Side-chain swaps in an antibody Fv modelled against SecD

The target is the bacterial preprotein translocase subunit SecD, or possibly one domain of it, and its residues carry no prefix: MKACDILPDGVERGDFKGVEVRKGTVGAFLANARVCLDPQAPAQAVAVARQDIQEALPALNALGLFEVLQVRDPALRAWMRDSGATGC

The starting Fv has heavy (H:) and light (L:) chains, each numbered sequentially: VH: EVQLVQSGAEVKKPGASVKVSCKASGYTFTDYAMHWVRQAPGQGLEWIGGIRVKFGFTKYRRKFQGRVTMTADTSTSTVYMELSSLRSEDTAVYYCTRLGDEGFNTFFDYWGQGTLVTVSS VL: DVQVTQSPSSLSASVGDRVTITCRSSQSILSQYGYTDLSWYLHKPGKAPQLLIYGASNRASGVPDRFSGSGSGTDFTLTISSLQPEDFATYYCLQTAKSPFTFGQGTKVEIK

Computed backbone of the complex, before any changes:
Amino acid sequence: MKACDILPDGVERGDFKGVEVRKGTVGAFLANARVCLDPQAPAQAVAVARQDIQEALPALNALGLFEVLQVRDPALRAWMRDSGATGC
Amino acid sequence: EVQLVQSGAEVKKPGASVKVSCKASGYTFTDYAMHWVRQAPGQGLEWIGGIRVKFGFTKYRRKFQGRVTMTADTSTSTVYMELSSLRSEDTAVYYCTRLGDEGFNTFFDYWGQGTLVTVSS
Amino acid sequence: DVQVTQSPSSLSASVGDRVTITCRSSQSILSQYGYTDLSWYLHKPGKAPQLLIYGASNRASGVPDRFSGSGSGTDFTLTISSLQPEDFATYYCLQTAKSPFTFGQGTKVEIK
Repeated sequence: MKACDILPDGVERGDFKGVEVRKGTVGAFLANARVCLDPQAPAQAVAVARQDIQEALPALNALGLFEVLQVRDPALRAWMRDSGATGC
Repeated sequence: EVQLVQSGAEVKKPGASVKVSCKASGYTFTDYAMHWVRQAPGQGLEWIGGIRVKFGFTKYRRKFQGRVTMTADTSTSTVYMELSSLRSEDTAVYYCTRLGDEGFNTFFDYWGQGTLVTVSS
Repeated sequence: DVQVTQSPSSLSASVGDRVTITCRSSQSILSQYGYTDLSWYLHKPGKAPQLLIYGASNRASGVPDRFSGSGSGTDFTLTISSLQPEDFATYYCLQTAKSPFTFGQGTKVEIK
């Protein structure tokens, strides 16, 4: 299965288990997670990254990302679980 | 008032380890990263590394990788820096400093008083 | 790694003089957030460093207005418009835009 079989060119969003998911949701999560962990990041950037992760959780749960993958950092994982991540 | 209070001076022999503490007060400890900077006698300031205290994630300058360990205890608002396999060139004053920010600019806004570590045979 | 070079290494000046210190980086210091992350510090023997300037040109809280910063890209300047007796110290620039964080080698300002 190729990426264009999931979201065709020119389609920015798809339905996953009744949740609308934007193209790039996983990539954005990875970028935000890196900011949250980075000791060189400004505190304001960390705060925004945490909020953006929280807002993405319904989409990440609908994709089933954490049915296959686990957040390596135990503190970030616990925080995400408390914020509503399923299976992380 | 933000304060960073460090543990006292240490004298060590080559090959030993040292663990310096830095206790923070006057702000939300888990909102900011803590960094360590040292100054050897007659030398400039040198960045060692930093820790995101909320998650325990660290970055170290390459020359210290494998010899330095930074940890945090959020229950006491304290950061620790441990430097192992000490050599005479590790003789320096060690500072903890908070990574502050304004509009996404970053800078070291508050500093501990410094801890002299002397490594002598 | 970003190399940061200060000039001069030392200088002597009188009270009331205008002092200029430069800081040059080996590459543009633009952070991944699009900000110029160059800061200036004052350091006296036996004291902790003190923040003077952040973001190349912004004075930190409580810093006298005789201190100013300027520059962009790779070339930065700290200016003390009228040197005071308490300003003799070593001055450092720091880039925090790229990993690792790197200090300039320092500029010692001595009062004649």

Every structure and binding outcome here is predicted from a model of the interface, not measured.

Trial 1 makes the swap H:K54I in CDR-H2, which is predicted to boost binding. The lysine lies against R50 on a target helix, bringing like charges together, whereas isoleucine only grazes R50 and A75. Since the new side chain adds so little contact, the gain probably comes from relief of repulsion. This variant becomes the parent, the design on which further swaps are made and judged.

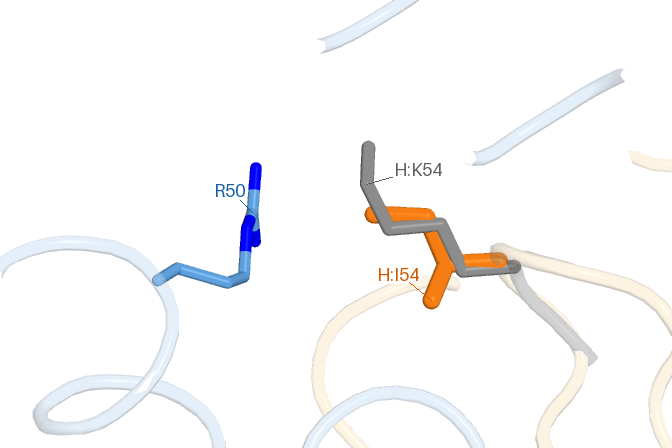
H:K54I beside target R50, with the old side chain in gray, the new one in orange and the target in blue. The close-ups each come from a single predicted structure, whose polar contacts are dashed; the text follows the consensus of the predictions, so the two can differ.

In trial 2, H:K59L in CDR-H2 ranks worse than the parent. This lysine forms a salt bridge with D38, rests against P39 and Q40, and hydrogen-bonds to Q40, all in one target loop. Leucine keeps the packing, and H:F57 now reaches P39, but a hydrocarbon side chain cannot supply the polar interactions. Their loss is the likely cost, and the lysine stays.

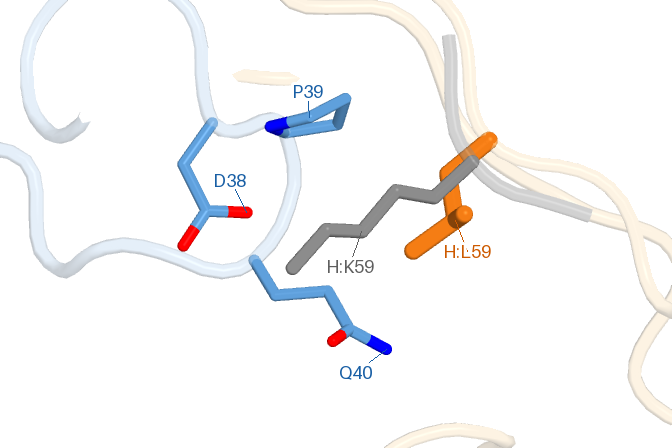
H:K59L with target D38, P39 and Q40.

Trial 3 introduces H:R52M, also in CDR-H2, and computed binding goes down. Arginine lies along L37, D38 and P39 and donates hydrogen bonds to the backbone of D38 and A41. Methionine retains only the contact with P39. It is long and flexible but has no donor group, which suggests that the arginine's polar tip matters for holding the loop.

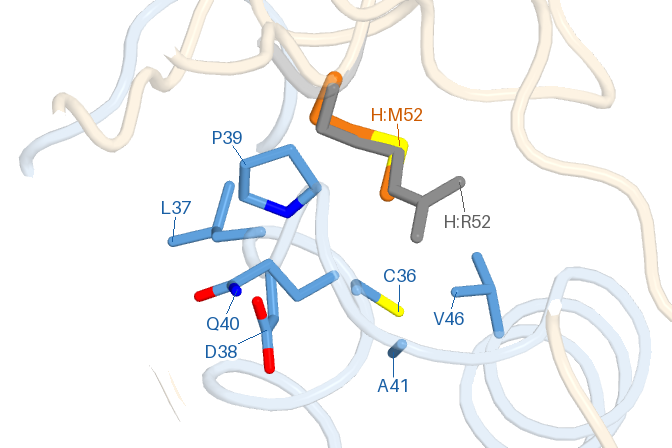
H:R52M beside the target stretch from C36 to A41, and V46.

With H:T106Y in CDR-H3, trial 4, predicted binding is greatly reduced. Threonine sits against P42 in the parent, while the tyrosine variant cannot be placed reliably on the target. A large ring may not fit where the small side chain does, although there are no dependable new contacts to confirm this.

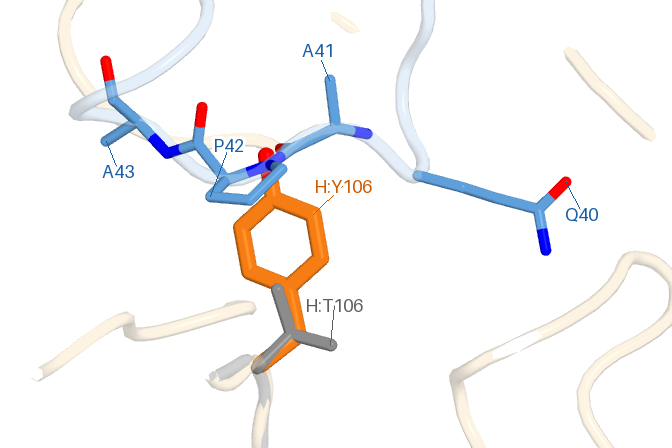
H:T106Y laid onto the parent's pose, with target Q40, A41, P42 and A43.

Trial 5, H:G103H in the same loop, leaves predicted binding essentially unchanged. Glycine and histidine alike only brush Q44, so the added ring appears to find neither a partner nor an obstacle. The swap is not kept.

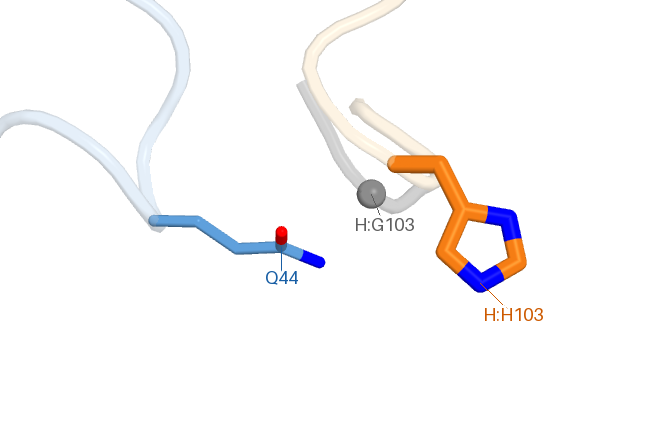
H:G103H near target Q44.

In trial 6, the CDR-H3 swap H:L99D ranks far worse. Leucine rests against Q40, and with aspartate in its place the model yields no trustworthy arrangement of the complex. One plausible reason is the cost of stripping water from a charged group at a site that previously held a nonpolar one.

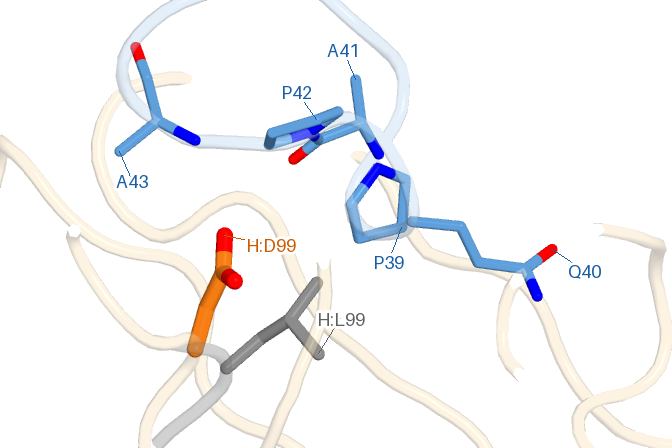
H:L99D with target residues P39 to A43.

Trial 7 returns to CDR-H2 with H:F55I, which underperforms in silico. The phenylalanine ring spans C36 and L37 on one target helix and A75 and L76 on another. Isoleucine no longer reaches L76, and H:R52 also loses its packing against L37 and D38. Hydrophobicity alone seems insufficient without the ring's breadth, and the parent keeps phenylalanine.

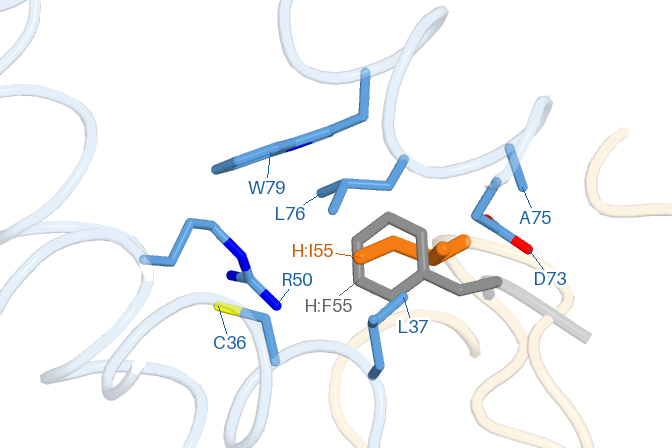
H:F55I among target C36, L37, R50, D73, A75, L76 and W79.

Trial 8 places H:F104Y in CDR-H3, and predicted binding is improved. In the parent, phenylalanine touches P42 and A45; tyrosine keeps both and also meets Q44 near the start of the target helix. A hydroxyl-bearing ring may suit this partly polar surface, but no hydrogen bond appears, and phenylalanine reaches Q44 in the starting design, so the explanation is tentative. The parent is now H:K54I/H:F104Y.

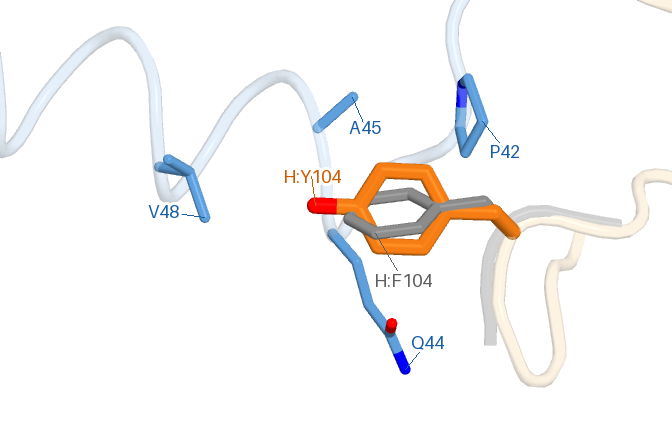
H:F104Y with target P42, Q44, A45 and V48.

In trial 9, H:K59S ranks about level with the parent. Serine gives up the salt bridge to D38 and the packing against Q40, yet still touches P39 and hydrogen-bonds to Q40, while H:H35 gains contact with Q40. Leucine and serine both lack the charge, but only leucine loses the hydrogen bond and ranks worse. Although their parents differ, this suggests that the bond to Q40 matters more than the salt bridge. Lysine is retained.

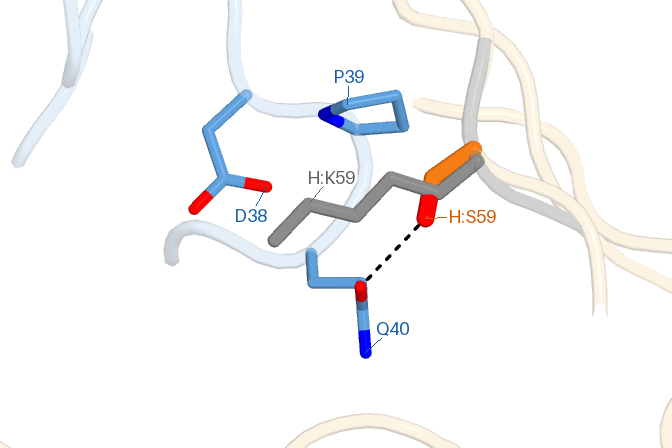
H:K59S with target D38, P39 and Q40.

Trial 10 applies H:F55I to the current parent, and computed binding goes down sharply. Here phenylalanine contacts W79 as well as C36, L37, A75 and L76, whereas isoleucine holds only A75 and L76. It no longer bridges the two helices, which may explain why the penalty exceeds that of trial 7.

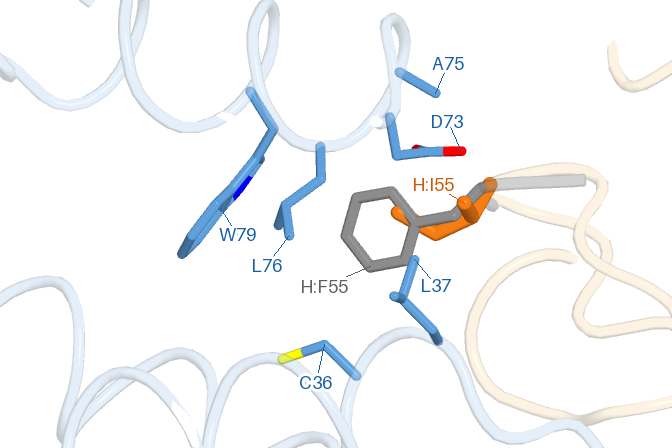
H:F55I among target C36, L37, D73, A75, L76 and W79.

The swap in trial 11, H:A33V in CDR-H1, is predicted to diminish binding severely. Alanine's methyl group lies directly against P39, and the valine variant has no reliable binding geometry. The likeliest reading is that the proline fits too closely to leave room for a branched side chain.

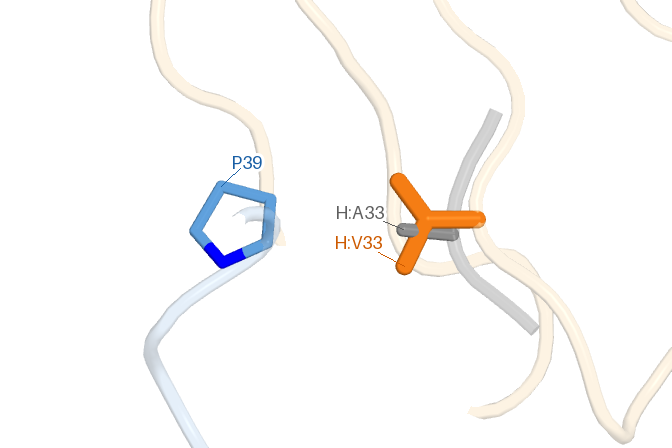
H:A33V beside target P39.

In trial 12, H:F57S in CDR-H2 outperforms the parent in silico. Phenylalanine simply leans on L37; serine keeps that contact and adds a hydrogen bond to the L37 backbone, although H:R52 ceases to pack against L37. Either the new bond or the removal of a bulky ring could account for the gain. The swap is carried forward, making the parent H:K54I/H:F57S/H:F104Y.

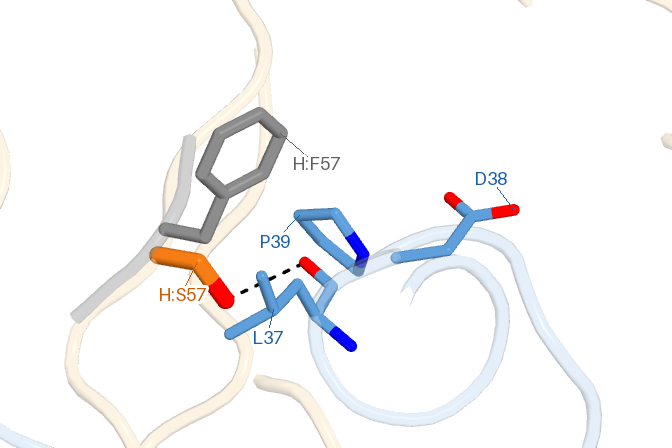
H:F57S with target L37, D38 and P39.

Trial 13 tests H:L99K, and predicted binding is greatly reduced. Lysine still lies against Q40 and even hydrogen-bonds to the backbone of A41, while H:H35 picks up contact with Q40. Elsewhere, however, H:Y32 loses A43, H:F55 loses R50, and H:D101 loses its hydrogen bond to the Q44 backbone. Taken with the aspartate result, this implies that the site tolerates charge of either sign poorly, and that a local hydrogen bond need not repay disruption across the interface.

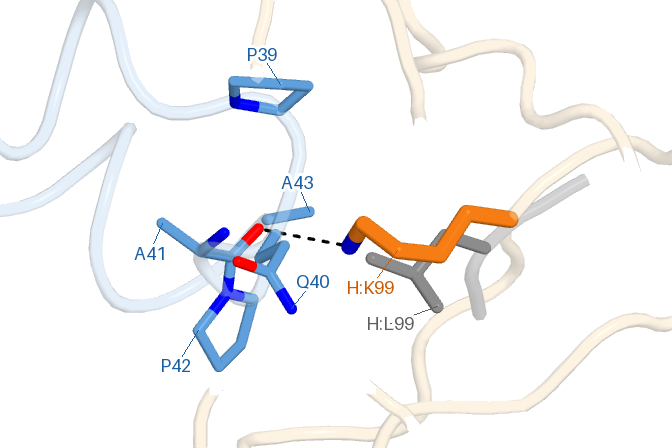
H:L99K with target residues P39 to A43.

Trial 14 moves to CDR-L2 with L:A56V, and computed binding stays about the same. Neither residue makes lasting contact with the target. H:H35 gains contact with Q40 to no evident benefit, and the parent stands.

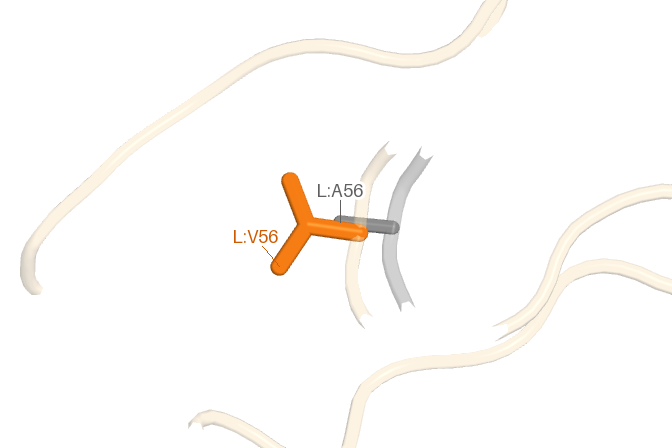
L:A56V, with no target residue near enough to be drawn.

In trial 15, L:L30V in CDR-L1 also leaves predicted binding about unchanged. Neither leucine nor valine steadily engages the target, so shortening the side chain presumably takes nothing from the interface. The swap is not adopted.

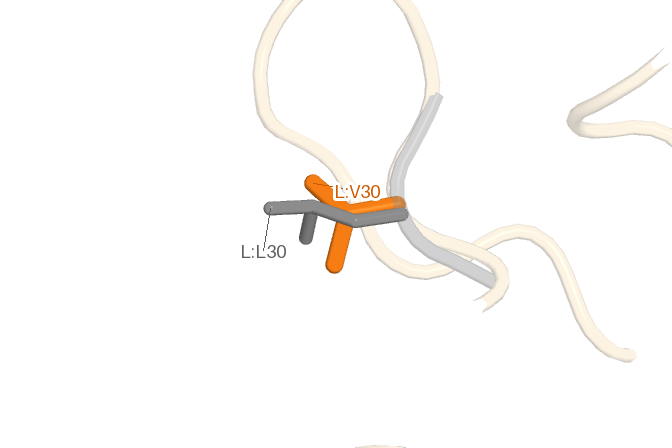
L:L30V, with no target residue close enough to appear.

Trial 16 makes the swap H:S57A, which ranks about the same as the parent. Alanine still touches L37 but cannot form serine's hydrogen bond to its backbone. That bond therefore seems dispensable, and the gain in trial 12 more likely reflects replacing a large ring with a small side chain. Serine remains.

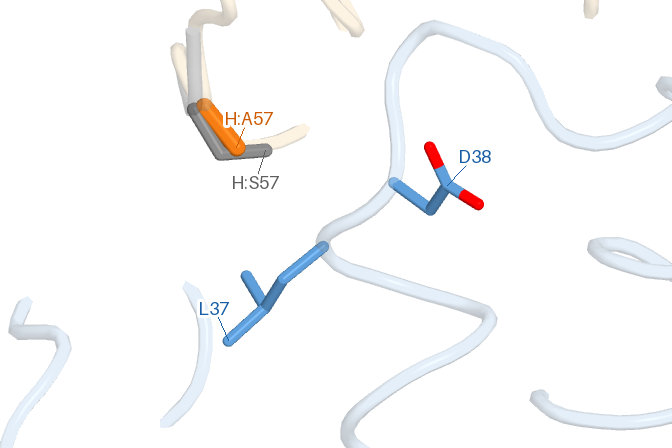
H:S57A with target L37 and D38.

The best design overall is H:K54I/H:F57S/H:F104Y, which ranks far better than the start in predicted binding and has a confidently modelled interface: VH: EVQLVQSGAEVKKPGASVKVSCKASGYTFTDYAMHWVRQAPGQGLEWIGGIRVIFGSTKYRRKFQGRVTMTADTSTSTVYMELSSLRSEDTAVYYCTRLGDEGYNTFFDYWGQGTLVTVSS VL: DVQVTQSPSSLSASVGDRVTITCRSSQSILSQYGYTDLSWYLHKPGKAPQLLIYGASNRASGVPDRFSGSGSGTDFTLTISSLQPEDFATYYCLQTAKSPFTFGQGTKVEIK

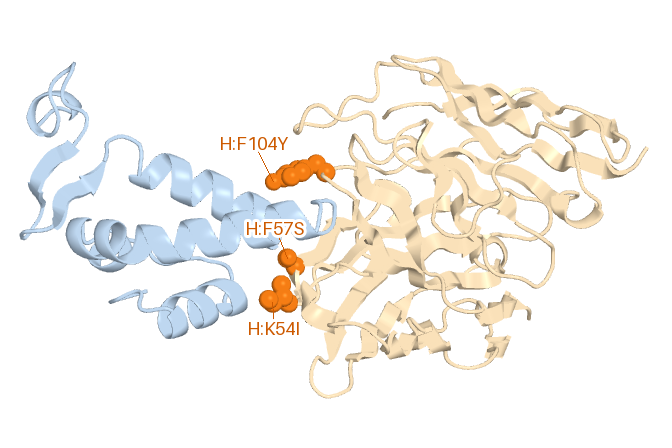
The final complex, with the target in pale blue, the binder in pale orange and the side chains that differ from the start as orange spheres.

The predictions favor a binder that fits closely around the target loop from D38 to P42 and extends onto the neighboring helices. On the loop, they favor arginine at H:52 to bond with the backbone of D38 and A41, and a side chain at H:59 that can hydrogen-bond to Q40, with lysine and serine serving about equally. The close packing appears best served by alanine at H:33 against P39, uncharged leucine at H:99 against Q40, and compact threonine at H:106 against P42. H:H35, H:D101, L:Y33, L:S99 and L:F101 also line the loop, but their preferences are untested.

On the helices, the predictions favor a broad aromatic ring at H:55 spanning C36, L37, A75, L76 and W79, tyrosine over phenylalanine at H:104, a small residue at H:57, and a neutral one such as isoleucine at H:54. They disfavor positive charge beside R50, either charge at H:99, added bulk at H:33 or H:106, loss of the ring at H:55, and nonpolar replacements at H:52 or H:59. The swaps tried at H:103, L:30 and L:56, which have little or no contact with the target, make no appreciable difference to predicted binding.